The binder covers a largely helical surface of an HTH arsR-type domain-containing protein from Micrococcales, where hydrophobic side chains lie beside exposed backbone groups. It is a nanobody, and it reaches this surface with its framework as well as its CDR loops. All structures and binding effects described here are computed, not measured.

Target sequence: MVFGANPLRGAIIRLLALNPEGMTSGAIQRELNTTYQTVFRHLQEMESTGIVTSDAGEKRQGQRVIYVLDSSALRAALHGYEAYLLGG

Starting nanobody: QVQLVESGGGVVQAGGSLRLSCAASGSISGANIEAWYRQAPGNVRRLVAAISSTGIVINYEDSVRGRFTISRDNAENTVSLQMNSLKPEDTAIYYCNVFDPRFFPTGTSGSWGQGTQVTVSS

Backbone model:
């Protein structure tokens, strides 16, 4: 794995980038042929960093949560990781 | 474990200024990315500004560029957001976030504060 990166996390980010309107965790799970628990864990972790955001706070009971990539936050994270790798 | 406490929110007239501050308690490694996000009613939380641990500004949201300034004070272990020329559309809960980008590819490293309300009246 390049840089020790998790391939599934990268795949989730790519899916959200290709779907700027957002996706449910179920849609992501089906596209990547993986488990709900695994997708949910990655989404929760990425929400903790701000790279992924959701409408969970605005949803009504029974509505599915939509996850959206914050591309500006992703760029900030990549700049920070690059700086770290190069000695910064 | 990092605890973040935002302060400086309040009610201000359009055209006014506020300075938000985020104090970190606990251990923060030297490679962190620090950021301010905001969430307006009915919207998802979005990045406002980000700064590196060395004080280099990484990004501003287009709508705040030239009006808001993110800065950090290494001695005080705080990050601040100076908000000038405030508009009613800046009304939101503002959140501080810190994460270590070294763990971005493989794990979780982010922490959020509880948020501070900024209300800009016309």
């Amino acid at each position: 794995m390049v840089f020790g990166a998790n391939p599934l996390r990268g795949a989730i980010i790519r899916l959200l980038a290709l779907n700027p309107e957002g996706m449910t965790s179920g849609a992501i799970q089906r596209e990547l042929n993986t488990t709900y628990q695994t997708v949910f864990r990655h989404l929760q972790e990425m929400e903790s960093t701000g790279i992924v955001t959701s409408d969970a706070g605005e949803k009504r009971q029974g509505q599915r949560v939509i996850y959206v990539l914050d591309s500006s936050a992703l760029r900030a994270a990549l700049h920070g990781y690059e700086a770290y790798l190069l000695g910064g | 474990q990092v605890q973040l406490v935002e302060s400086g929110g309040g009610v201000v007239q359009a055209g006014g200024s506020l300075r938000l501050s985020c104090a970190a308690s606990g251990s923060i490694s030297g490679a962190n990315i620090e950021a301010w996000y905001r969430q307006a009613p009915g919207n998802v939380r979005r990045l406002v500004a980000a700064i590196s641990s060395t004080g280099i500004v990484i990004n501003y949201e287009d709508s705040v560029r030239g009006r808001f300034t993110i800065s950090r004070d290494n001695a005080e272990n705080t990050v601040s957001l100076q908000m000038n020329s405030l508009k009613p559309e800046d009304t939101a809960i503002y959140y501080c976030n810190v994460f270590d980008p070294r763990f971005f590819p493989t794990g979780t490293s982010g922490s959020w504060g509880q948020g501070t309300q900024v209300t800009v009246s016309s």

Numbering is sequential along each chain, with no antibody scheme. Every substitution is in the nanobody, and each variant is compared with the parent sequence, the best design up to that point.

Ile58 to Thr, in CDR2, is predicted to be very unfavorable to binding. Isoleucine rests against the target's helical Ala76 and His79, whereas the variant cannot be placed reliably. A smaller, polar side chain probably covers this patch poorly.

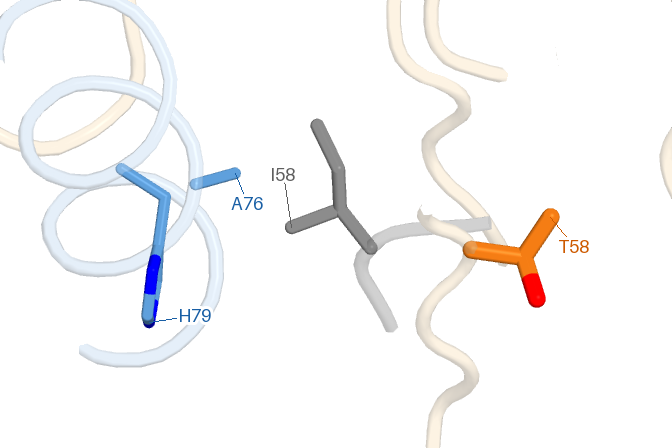
Ile58 to Thr is overlaid on the parent's pose beside Ala76 and His79, with the old side chain gray, the new one orange and target residues blue. Throughout, dashed lines are the polar contacts of just the one model drawn; the description keeps to bonds found in a majority of the models.

The variant with Arg102 to His and Gly110 to Asp, both in CDR3, is expected to bind far less strongly than the parent sequence. Arg102 lies against target Tyr84, and Gly110 grazes target Ser48 and Thr49. No dependable model of the new complex emerges, and neither substitution can be singled out.

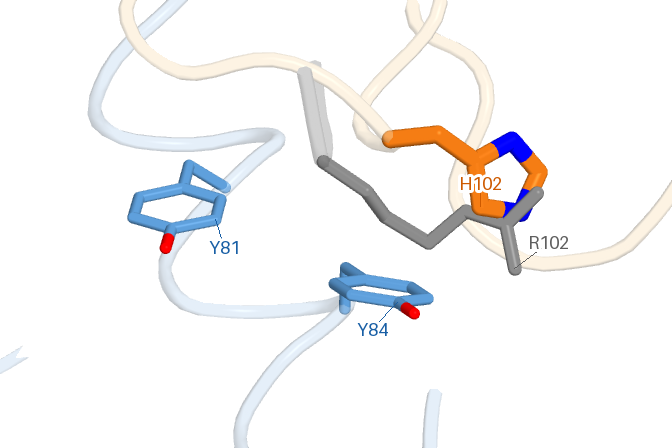
Arg102 to His is shown with target Tyr81 and Tyr84.

For Pro105 to Leu, in CDR3, the prediction is enhanced binding. Leucine keeps the packing against target Ala5 and the backbone hydrogen bond with target Asn6, but leaves target Tyr81. The contacts do not explain the gain, though removing proline's ring may let the loop settle more easily. This variant becomes the parent sequence.

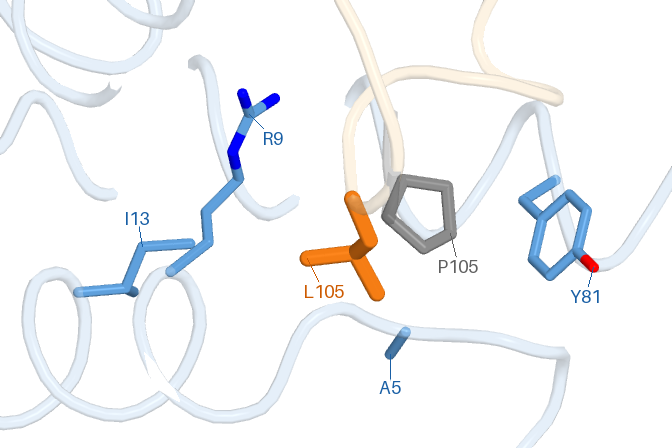
Pro105 to Leu is shown with target Ala5, Arg9, Ile13 and Tyr81.

Phe104 to Ser, in CDR3, appears in the model to be very unfavorable to binding. The ring fills a hydrophobic patch of target Ile51, Leu74, Ala77 and Leu78. Serine retains a backbone hydrogen bond to target Arg9 but otherwise meets only target Thr49, so lost nonpolar packing is the likely cost.

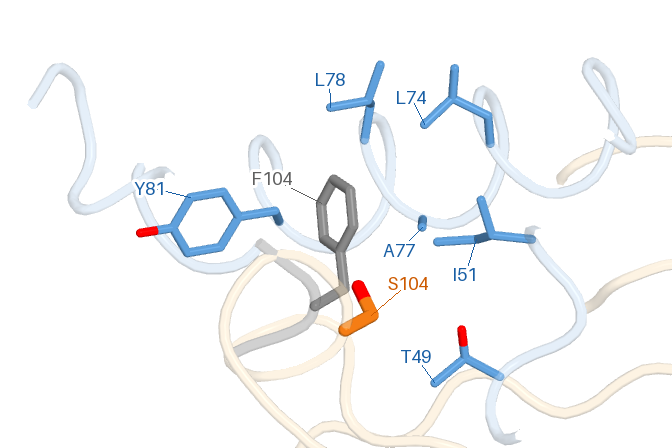
Phe104 to Ser is shown with target Thr49, Ile51, Leu74, Ala77, Leu78 and Tyr81.

The Ile58 to Leu variant is computed to bind more strongly than the parent sequence. Leucine keeps target Ala76 and His79, reaches Gly80 as well, and adds a backbone hydrogen bond to His79. Its different branching may fit the helix better. Elsewhere, binder Ile33 gains target Ala77, and binder Tyr37 and Leu47 gain target Ala73, while binder Phe104 withdraws from target Ala77 and Leu78. Leu58 is carried forward.

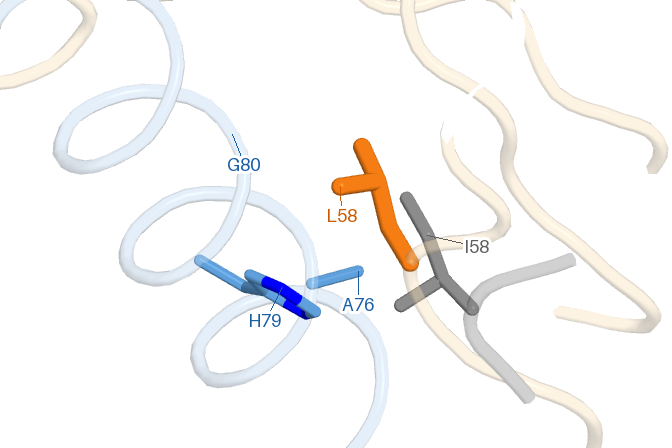
Ile58 to Leu is shown with target Ala76, His79 and Gly80.

For Phe103 to Ala, in CDR3, the prediction is essentially unchanged binding. In the current parent, it is Phe103 that covers the hydrophobic patch. Alanine keeps only the backbone hydrogen bond to target Arg9, but binder Phe104 returns to target Ala77 and Leu78, which may compensate. The parent keeps Phe103.

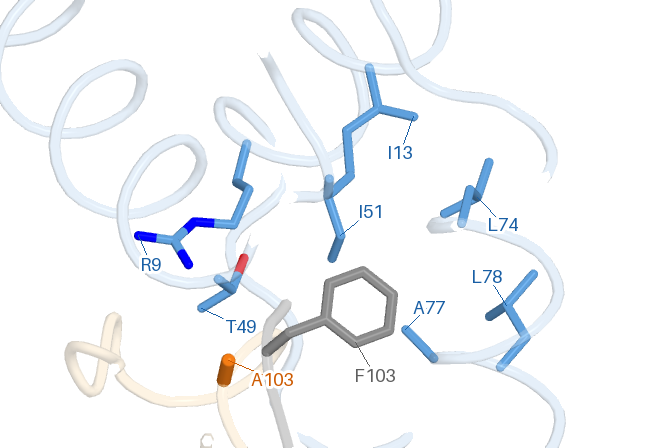
Phe103 to Ala is shown with target residues including Arg9, Ile51, Leu74, Ala77 and Leu78.

Ser109 to His and Gly110 to Tyr, placed together in CDR3, are modelled as very unfavorable to binding. Serine skims target Ser48 and Thr49, while histidine finds no lasting contact. Tyrosine leans on Ser48 in place of glycine's backbone hydrogen bond. Binder Asn97 and Trp112 also lose bonds to the target backbone at Ser48 and Glu47, respectively, suggesting that the added bulk disturbs a close fit.

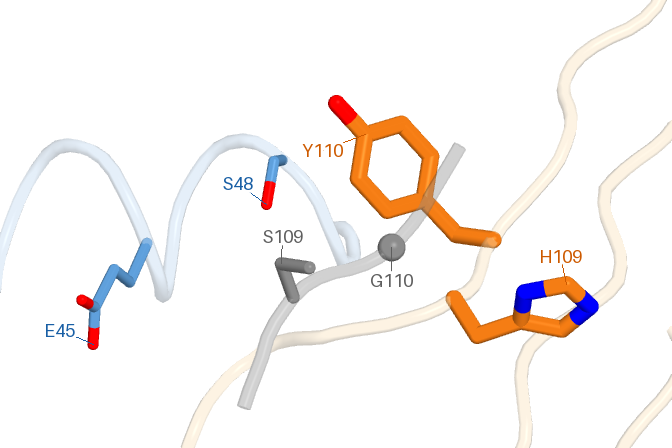
Ser109 to His and Gly110 to Tyr are shown with target Glu45 and Ser48.

With Pro101 to Leu, in CDR3, the variant is expected to bind about as strongly as the parent sequence. Leucine retains target Tyr81 and Tyr84 and picks up target Gly80, which binder Ile33 loses. The trade may be roughly even, and Pro101 stays.

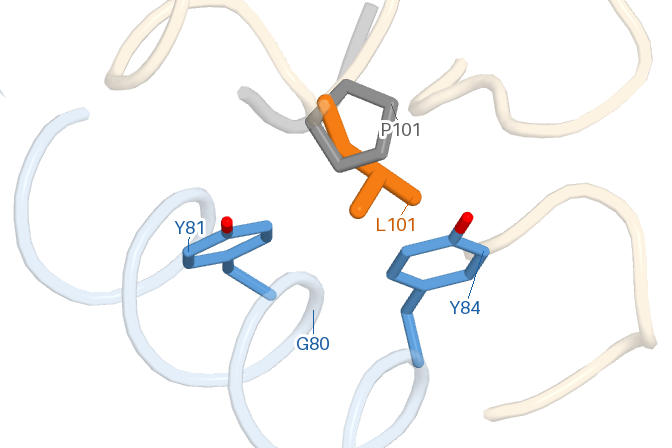
Pro101 to Leu is shown with target Gly80, Tyr81 and Tyr84.

For Asn59 to Ile in CDR2 with Phe99 to Trp in CDR3, the prediction is greatly reduced binding. Asn59 hydrogen-bonds to the backbone of target Ser72 and touches target Ala76, whereas isoleucine merely rests on Ser72. Tryptophan meets target Thr49 and Ala77, as phenylalanine does. The lost bond, the larger ring or both could be responsible.

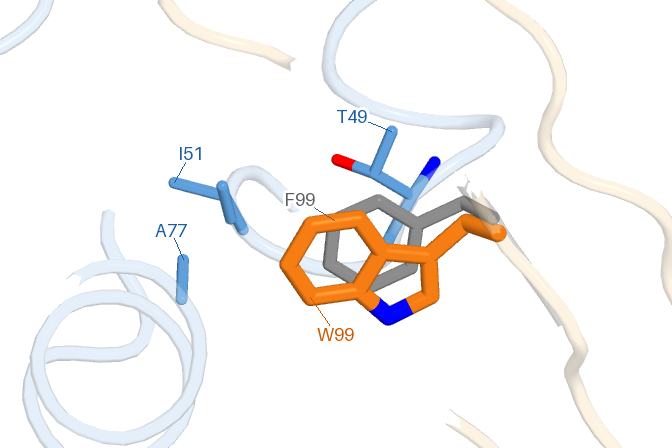
Phe99 to Trp is shown with target Thr49, Ile51 and Ala77.

Thr54 to Asn, in CDR2, seems inconsequential for predicted binding. Threonine sits against the target's terminal Gly88, which asparagine only brushes. This peripheral contact probably contributes little, and the substitution is not kept.

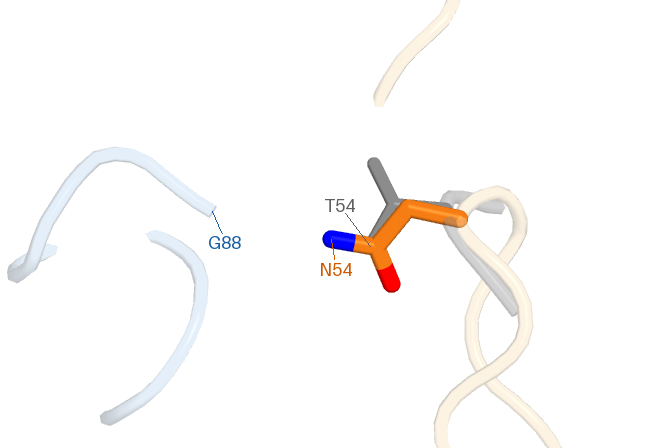
Thr54 to Asn is shown with target Gly88.

The Phe104 to Trp variant is computed to bind about as strongly as the parent sequence. Both rings contact target Ala5 and Tyr81, so the larger one apparently fits without adding anything. Phe104 stays.

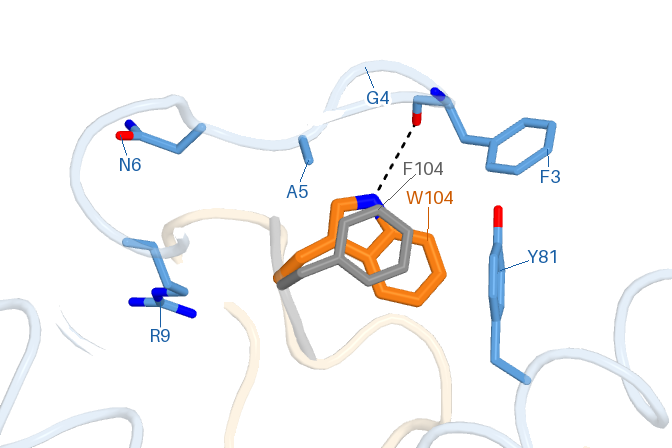
Phe104 to Trp is shown with target Phe3, Gly4, Ala5, Asn6, Arg9 and Tyr81.

For Asn59 to His, the prediction is reduced binding. Histidine touches target Ser72 but gives up the hydrogen bond to its backbone and the contact with target Ala76. Binder Leu58 also loses Ala76 and its bond to target His79. As with isoleucine, the small amide's bond appears hard to replace.

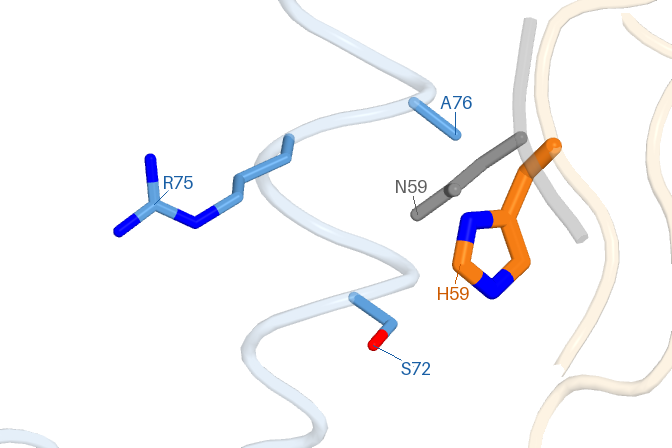
Asn59 to His is shown with target Ser72, Arg75 and Ala76.

Arg102 to Val combined with Phe103 to Ala is modelled as unfavorable to binding. Valine keeps arginine's contacts with target Tyr81 and Tyr84, while alanine vacates the hydrophobic patch, this time without binder Phe104 moving in. Since Phe103 to Ala alone is neutral, the cost probably comes from valine or from the combination.

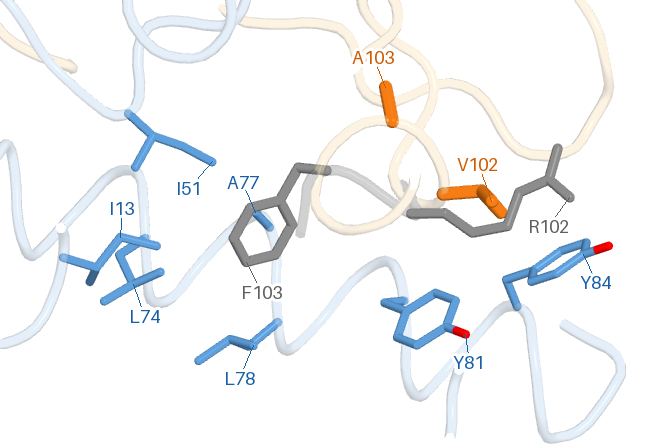
Arg102 to Val and Phe103 to Ala are shown with target residues including Ile51, Leu74, Leu78, Tyr81 and Tyr84.

With Asn97 to Asp, in CDR3, the variant is expected to bind far less strongly than the parent sequence. Asparagine hydrogen-bonds to the backbone of target Ser48, while aspartate makes only glancing contact with target Ser48, Thr49 and Gly50. A likely reason is that aspartate cannot donate that bond and brings a negative charge near backbone carbonyls.

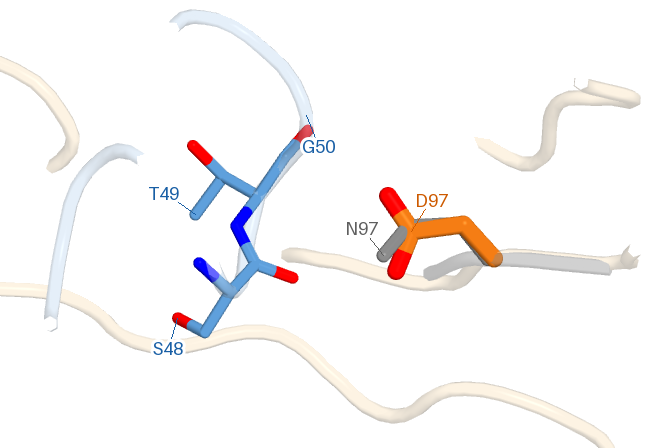
Asn97 to Asp is shown with target Ser48, Thr49 and Gly50.

For Phe99 to Met with Leu105 to Thr, the prediction is enhanced binding. Methionine keeps target Thr49 and releases Ala77, while threonine keeps a backbone hydrogen bond to target Arg9 and releases Gly4. The gain may lie elsewhere in the loop, as binder Phe104 now reaches target Ile13 and Leu78, and binder Thr108 bonds to Arg9. Neither substitution can take sole credit, and both enter the parent sequence.

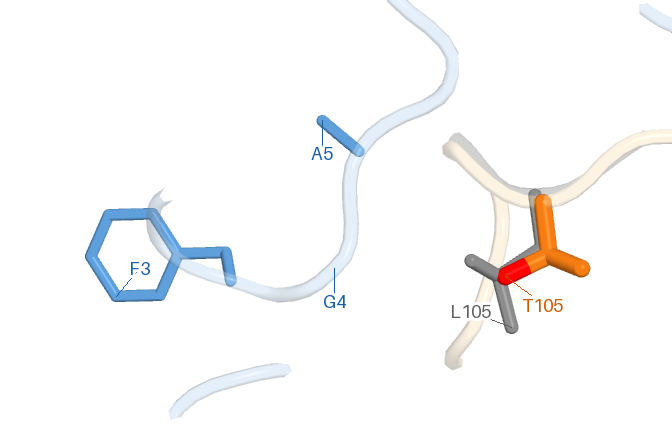
Leu105 to Thr is shown with target Phe3, Gly4 and Ala5.

Arg102 to Ser together with Phe103 to Ile is predicted to be unfavorable to binding. Serine scarcely reaches target Tyr84, where arginine packs, and isoleucine holds target Ala77 and Leu78 but misses Ile51 and Leu74. Binder Thr106 and Thr108 also lose hydrogen bonds to target Asn6 and Arg9. The smaller pair may anchor the loop less well, and it is not kept.

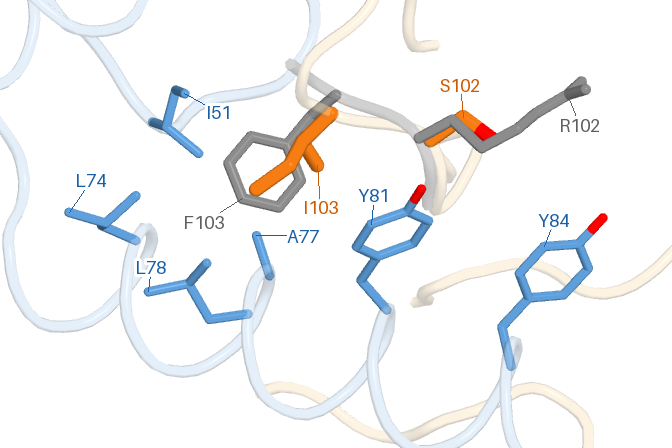
Arg102 to Ser and Phe103 to Ile are shown with target Ile51, Leu74, Ala77, Leu78, Tyr81 and Tyr84.

The best design carries Ile58 to Leu, Phe99 to Met and Pro105 to Thr. It is predicted to bind far better than the starting nanobody, and its interface is modelled with confidence.

Final sequence: QVQLVESGGGVVQAGGSLRLSCAASGSISGANIEAWYRQAPGNVRRLVAAISSTGIVLNYEDSVRGRFTISRDNAENTVSLQMNSLKPEDTAIYYCNVMDPRFFTTGTSGSWGQGTQVTVSS

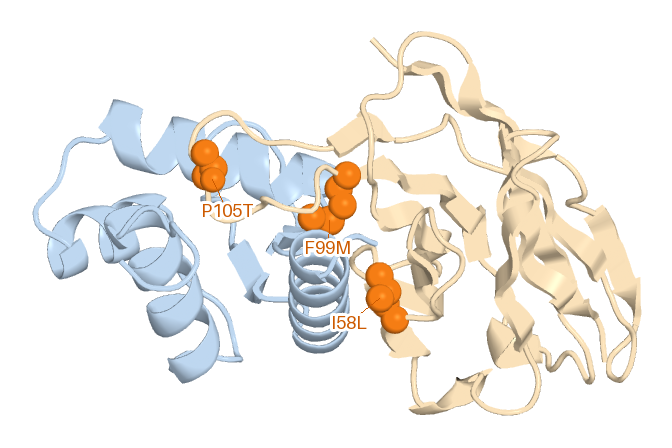
The final complex is shown with the target pale blue, the binder pale orange and the side chains that differ from the start as orange spheres.

The predictions favor a binder that combines nonpolar packing with hydrogen bonds to the target backbone. Binder Phe103 and Phe104 cover the area around target Ile51, Leu74, Ala77 and Leu78, and losing one ring appears tolerable when the other moves in. Leucine is preferred at binder position 58, and asparagine at 59 and 97, where the amides bond to target Ser72 and Ser48. Binder Met99 and Thr105 are favored as a pair, with Arg102 retained against target Tyr84. Framework Tyr37, Arg45, Leu47 and Trp112 supply further hydrogen bonds, although no variant tests them, and binder positions 54 and 101 tolerate the substitutions tried.

In the binder, the predictions argue against a small polar residue at 58 or 104, an acid at 97, isoleucine or histidine at 59, bulky residues together at 109 and 110, and shrinking 102 and 103 at once.